Sequence edits in a minibinder against SoxS

The target is the regulatory protein SoxS from Alphaproteobacteria.

Target sequence: MMSRFTATLFLLLAFAGSAKAAELIMYEQAGCAWCKRFNAEIAPAWPKTEQGKRAPLRRVDIHEPVPEDLANIAIERFTPTFVLVEEGKEIARLRGYPGDEFFWHLIDDMLAKLDQ

Starting binder sequence: MNYDLDKMSEEELIEAFKELVKKLSPKFAKSFIEMYDHYKKNEPGDFKEHVKVILELIQMYLNQ

Folding the sequences together gives this model.
């Protein structure tokens, strides 16, 4: 009668990592021409990509109060600026949006740091 | 390519941009020249900081 419980525990060992996903913070503001280019070229696809699923985009307007959970992230005046955050800690930062092809290259290098 | 951007004058940053952009493919060079020209025309009061940002992006790519 001991064998009927061993199979039921098999699925409970699925290793779900921490509930804290990484986030890609975009510091932005109204009238930012290169923010508008990002919004047209990358943002619509971001949530559908593996990169976007791994680090969902979160927007922060630099003219609004800093969210409390980002208080330890250095304030950025230049927009757009992208900060990769995991568990409230800055992992990497990219100042500027250099166009779509170059952005994908740089962001993949940033995301690779999550595996370290 | 290890420029200490925070210690450079605007003129030194501009000369570094001209030198580094030559190392890029024509497509990437054109893209960075467009960004440079945009900030020079539209945000001249912050242009020194903007050139620093452009150089940071170029260096990140070249130092892969």
């Amino acid at each position: 009668m001991m064998s009927r419980f061993t199979a039921t525990l098999f699925l409970l060992l699925a290793f779900a990592g921490s509930a804290k996903a990484a986030e890609l913070i975009m510091y932005e503001q109204a009238g930012c021409a290169w923010c508008k280019r990002f919004n047209a070229e990358i943002a619509p696809a971001w949530p559908k990509t593996e990169q976007g699923k791994r680090a969902p985009l979160r927007r922060v307007d630099i003219h609004e109060p800093v969210p409390e959970d980002l208080a330890n992230i250095a304030i950025e005046r230049f927009t757009p600026t992208f900060v990769l955050v995991e568990e409230g800690k800055e992992i990497a930062r990219l100042r500027g949006y250099p166009g779509d092809e170059f952005f994908w290259h740089l962001i993949d290098d940033m995301l690779a740091k999550l595996d370290q | 390519m290890n420029y200490d951007l925070d210690k450079m004058s605007e003129e030194e940053l501009i000369e570094a941009f001209k030198e580094l952009v030559k190392k890029l493919s024509p497509k990437f060079a054109k893209s960075f020249i467009e960004m440079y020209d945009h900030y020079k025309k539209n945000e001249p009061g912050d242009f020194k900081e903007h050139v620093k940002v452009i150089l940071e992006l170029i260096q990140m790519y070249l130092n892969q």

All structures, and all judgements of whether an edit strengthens, weakens or maintains binding, come from computation rather than measurement.

(1) The first candidate carries D46->M, in binder helix 3, where the aspartate has no consistent partner on the target. The edit is predicted to be neutral. Methionine finds no partner either, which probably explains why exchanging a charge for a hydrophobic group matters little. The starting sequence remains the working design.

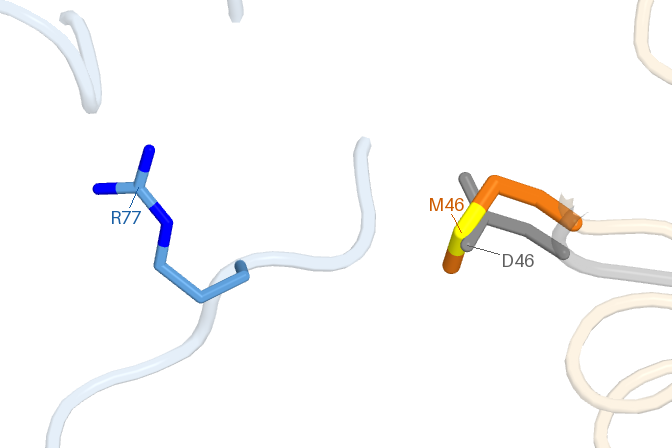
The binder edit D46->M, with the old side chain in gray, the new one in orange and target R77 in blue. In every panel, a dashed line is a polar contact in that particular model; the description keeps to bonds found in a majority of the models.

(2) F32->Q in helix 2 is combined with H50->D in helix 3. Binder F32 lies against target P98 and F102, and binder H50 against target F78. The pair is predicted to be strongly deleterious and is not kept. The binder can no longer be placed reliably, so its new contacts are unknown. Both edits bring strongly polar groups to nonpolar surfaces, a plausible cost that cannot be assigned to either alone.

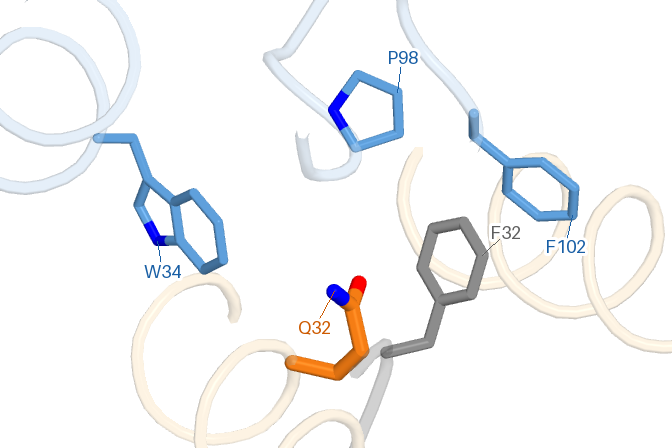
The binder edit F32->Q, with target W34, P98 and F102.

(3) This candidate carries F28->Y and L57->Q. Binder F28 touches target F102, while binder L57 covers target G96 and P98. The predicted effect is strongly deleterious, leaving the working design unchanged. Both new residues retain those contacts, and Q57 adds a hydrogen bond to the backbone of target R95. Elsewhere, binder H38 gains target W34 and binder Y39 loses target F78. The hydrogen bond may not repay the cost of burying an amide and a hydroxyl in a hydrophobic patch.

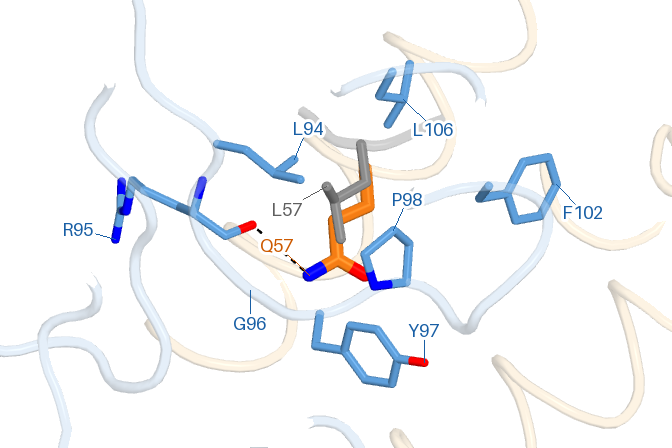
The binder edit L57->Q, with target residues including R95, G96, P98 and F102.

(4) Y39->L replaces a helix 2 ring that meets target W34 and F78, and E49->M replaces a helix 3 carboxylate that forms a salt bridge with target R95. Together they are predicted to be deleterious, and neither is retained. Binder M49 reaches target F78, but L39 makes no lasting contact. The new nonpolar contact apparently does not compensate for the lost salt bridge and aromatic packing.

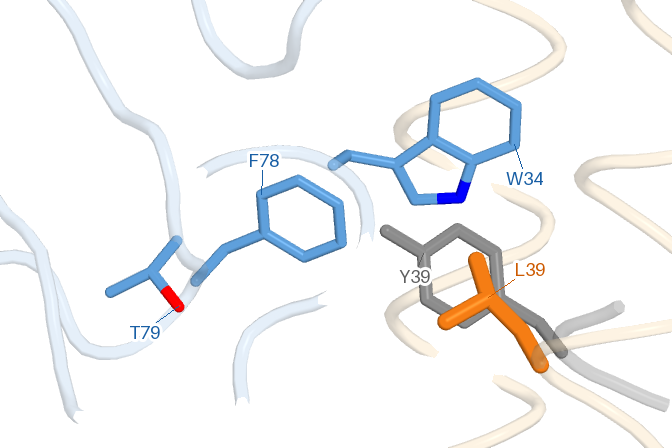
The binder edit Y39->L, with target W34, F78 and T79.

(5) E49->D and E56->Y alter the two binder glutamates that pair with target R95. This candidate is predicted to be strongly deleterious and is set aside. No dependable bound arrangement emerges. Aspartate keeps the charge with less reach and tyrosine removes it, so the arginine may be left without a well-placed acidic partner.

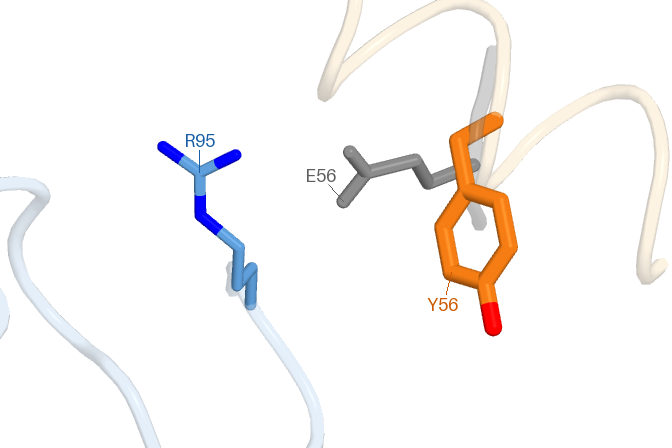
The binder edit E56->Y, with target R95.

(6) The single edit E49->P changes one partner of target R95 and leaves the other in place. It is predicted to be deleterious, so the glutamate stays. Proline does not engage the target, and binder Y39 loses its contact with target F78. The missing salt bridge is a likely cause, although proline, which lacks a backbone amide hydrogen, may also distort helix 3.

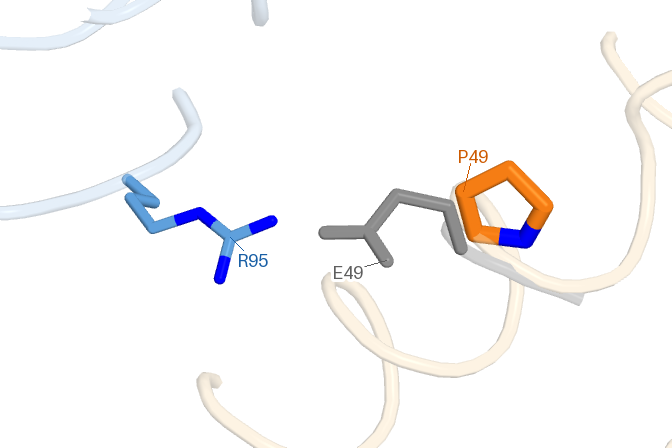
The binder edit E49->P, with target R95.

(7) M35->S is paired with Y61->S. Binder M35 rests on target W34, and binder Y61 on target F102. The prediction is strongly deleterious, and the edits are dropped. The modelled complex is too uncertain for contacts to be read. Serine is small and polar and would probably cover these aromatic rings poorly, though the share of each edit is unresolved.

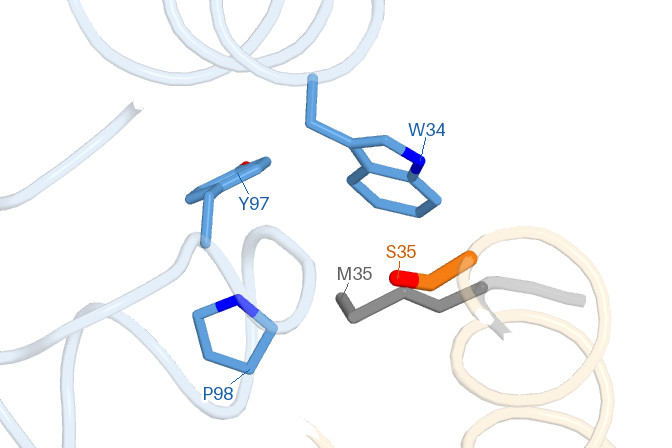
The binder edit M35->S, with target W34, Y97 and P98.

(8) V53->M lengthens a helix 3 side chain that sits against target F78 and R95. This edit is predicted to be strongly deleterious, and valine is retained. The candidate has no well-defined position on the target. Since both residues are hydrophobic, shape is the likelier problem: the site may lack room for a long, unbranched chain.

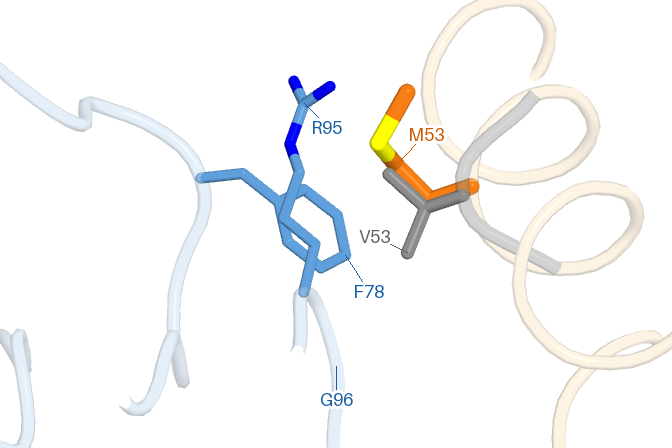
The binder edit V53->M, with target F78, R95 and G96.

(9) H38->M removes the helix 2 imidazole that touches target A33. A strongly deleterious effect is predicted, and the working design stands. Binder M38 contacts target W34 instead of A33, while binder F32 loses target P98. A ring at position 38 may help to seat helix 2 in a way that a flexible chain does not.

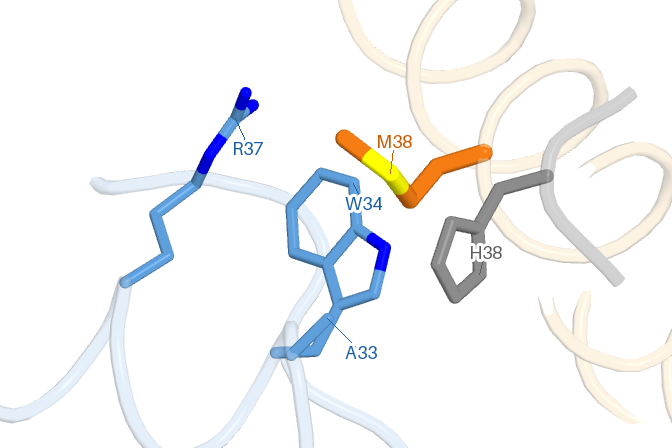
The binder edit H38->M, with target A33, W34 and R37.

(10) F32->Y adds a hydroxyl to the binder ring facing target P98 and F102, and V53->A trims the side chain facing target F78 and R95. The combination is predicted to be strongly deleterious and is discarded. With no trustworthy model of the complex, the cause is uncertain. A buried hydroxyl at position 32, a cavity at position 53, or both could be responsible.

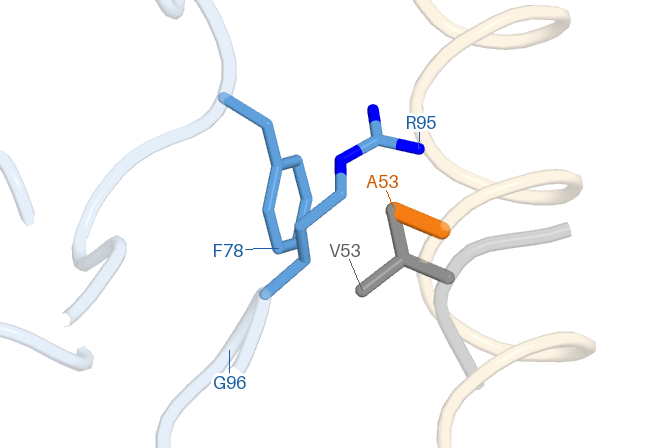
The binder edit V53->A, with target F78, R95 and G96.

(11) This candidate joins F32->M with H38->Y. Binder F32 contacts target P98 and F102, and binder H38 contacts target A33. The pair is predicted to be beneficial, and the candidate becomes the working design. Binder M32 keeps target P98 but not F102, binder Y38 spans target A33 and W34, and binder K27 gains a salt bridge with target D100. The larger ring may cover the target helix better, while the flexible methionine may let helix 2 settle. This comparison does not separate the two effects.

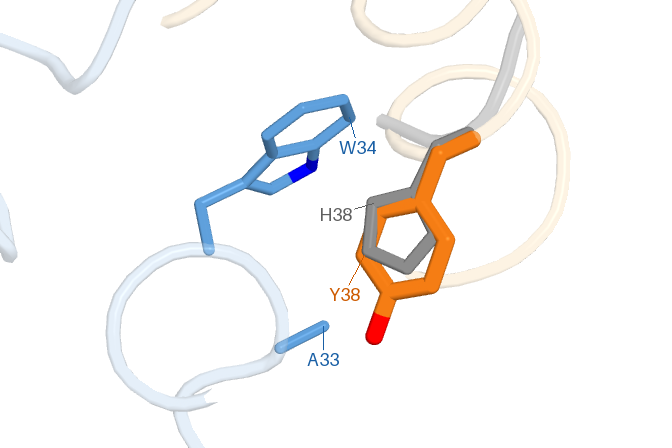
The binder edit H38->Y, with target A33 and W34.

(12) F28->D and M35->S change helix 2 residues that lie against target F102 and W34, respectively. They are predicted to be strongly deleterious and are not carried forward. Both smaller residues still touch their partners, but binder D28 sits near the similarly charged target E101. Binder Y39 also loses target F78, and binder Q64 loses a hydrogen bond that it makes to target D109 in the working design. Charge repulsion and poorer coverage of the aromatic rings are both plausible causes.

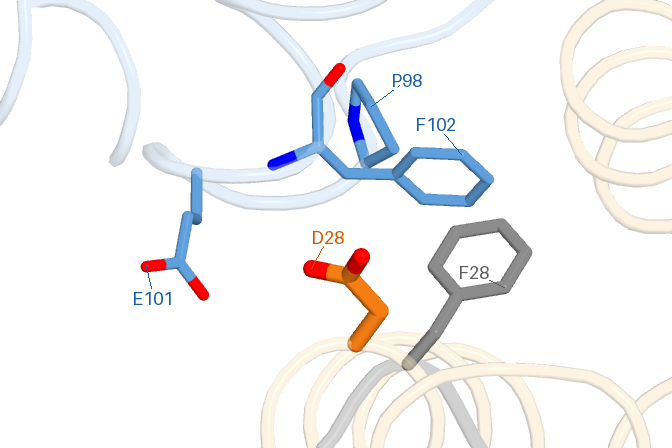
The binder edit F28->D, with target P98, E101 and F102.

(13) M32->F returns the binder methionine on target P98 to the starting residue, with binder Y38 still present. The reversion is predicted to be deleterious, so M32 stays. Phenylalanine touches both target P98 and F102, yet the salt bridge from binder K27 to target D100 disappears. Methionine therefore contributes in its own right in this background, perhaps by allowing a helix position that suits the salt bridge.

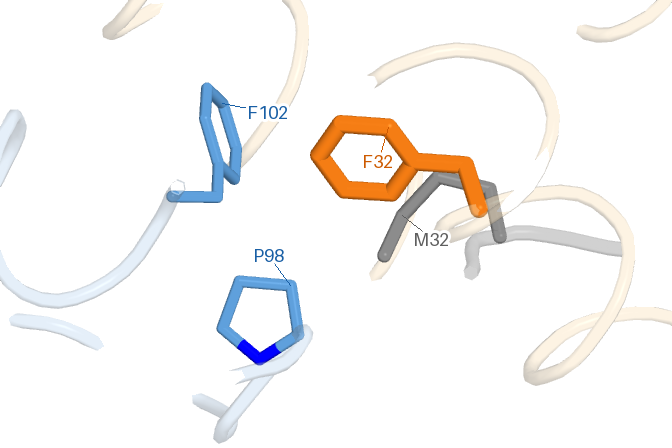
The binder edit M32->F, with target P98 and F102.

(14) Y39->Q replaces the binder ring on target F78, and E56->R reverses the charge of a binder residue paired with target R95. The outcome is predicted to be neutral, and the working design is unchanged. Binder Q39 only grazes target F78, and R56 has no persistent partner. Contacts from binder M60 to target L94 and from binder Q64 to target D109 are also lost. These losses do not explain the neutral result, which suggests that binder Y39 and E56 are dispensable here, possibly because E49 remains available to target R95.

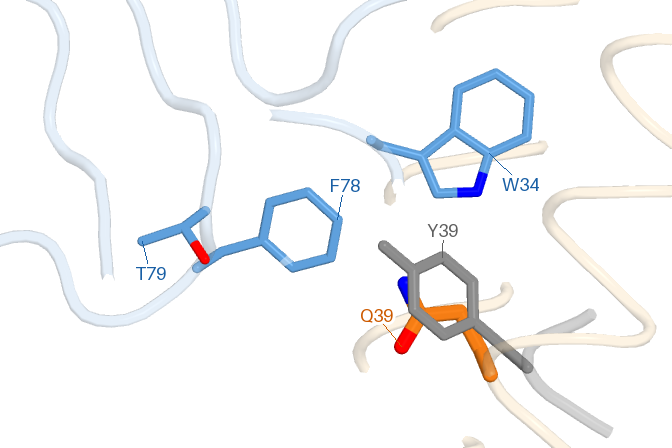
The binder edit Y39->Q, with target W34, F78 and T79.

(15) S31->D replaces a helix 2 serine that hydrogen-bonds to the backbone of target P98. The edit is predicted to be beneficial and enters the working design. Binder D31 forms a salt bridge with target R37 in place of that bond. This pairing seems to outweigh two accompanying changes: binder K27 approaches the likewise positive target R37, and binder Q64 loses its hydrogen bond to target D109.

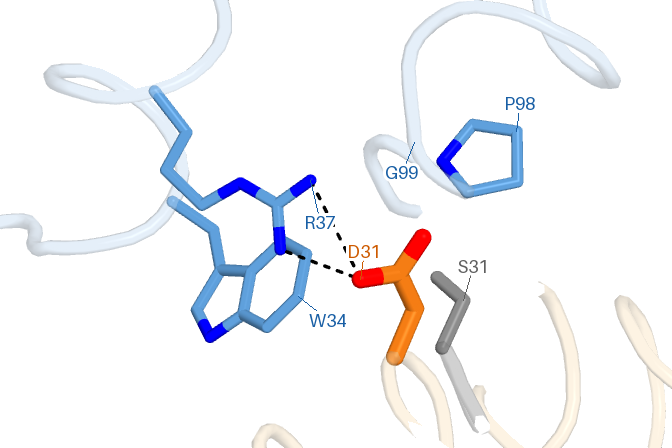
The binder edit S31->D, with target W34, R37, P98 and G99.

(16) M60->L and Y61->L alter neighbours near the end of helix 3. Binder M60 reaches target L94, F102 and L106, and binder Y61 touches target F102. Predicted to be deleterious, the pair is not adopted. Both leucines contact only target F102, and binder F28 and M32 lose target P98. Elsewhere, binder E43 gains a hydrogen bond to target Q29, binder D46 pairs with target R77, and binder K27 moves away from target R37. The binder may have shifted, trading hydrophobic packing for less useful polar contacts.

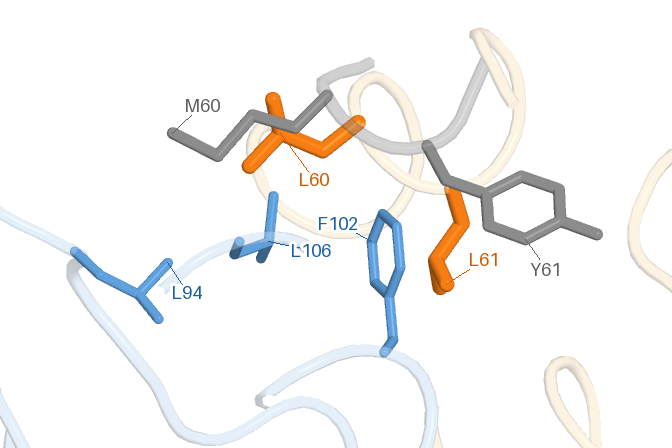
The binder edits M60->L and Y61->L, with target L94, F102 and L106.

(17) H50->A shortens the binder residue on target F78, and M60->R puts a charged residue at the position facing target L94, F102 and L106. This combination is predicted to be beneficial, and both edits are kept. Binder A50 makes only marginal contact with target F78. Binder R60 gives up target F102 but still lies along L94 and L106, and it adds a hydrogen bond to the backbone of target R93. Arginine's long aliphatic stem probably stands in for methionine while its tip supplies the polar contact, although neither edit is tested alone.

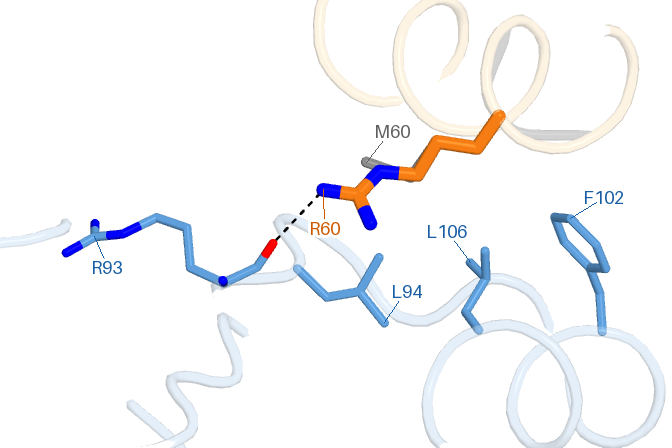
The binder edit M60->R, with target R93, L94, F102 and L106.

Candidate 17 is the best design overall. It carries S31->D, F32->M, H38->Y, H50->A and M60->R, which together are predicted to be strongly beneficial relative to the start, and its interface is modelled with confidence.

Final binder sequence: MNYDLDKMSEEELIEAFKELVKKLSPKFAKDMIEMYDYYKKNEPGDFKEAVKVILELIQRYLNQ

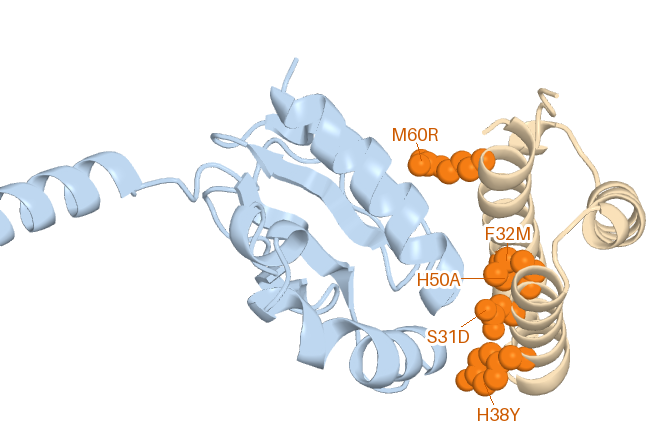
The whole final complex, with the target in pale blue, the binder in pale orange and the side chains that differ from the start as orange spheres.

The predictions favor a binder whose helices 2 and 3 cover the target's exposed nonpolar residues. Binder F28, M32, L57 and Y61 cover the patch around target P98 and F102, with methionine preferred to phenylalanine at position 32 when Y38 is present. Binder M35 lies on target W34, and a ring at binder position 38, tyrosine in the final design, meets target A33. A compact valine at binder position 53 suits target F78 and R95.

Around this core, the predictions favor acidic residues facing the target's arginines: binder D31 and E34 for target R37, and binder E49 for target R95. Binder position 60 suits a long side chain that reaches target L94 and L106, with arginine also reaching the backbone of target R93. Binder positions 39, 50 and 56 appear more tolerant, though only in some paired edits. The single edits argue against methionine at binder positions 38 and 53 and proline at 49. The paired edits suggest, less directly, avoiding small or polar replacements in the hydrophobic core, an acid at binder position 28 beside target E101, and changes to both partners of target R95 at once.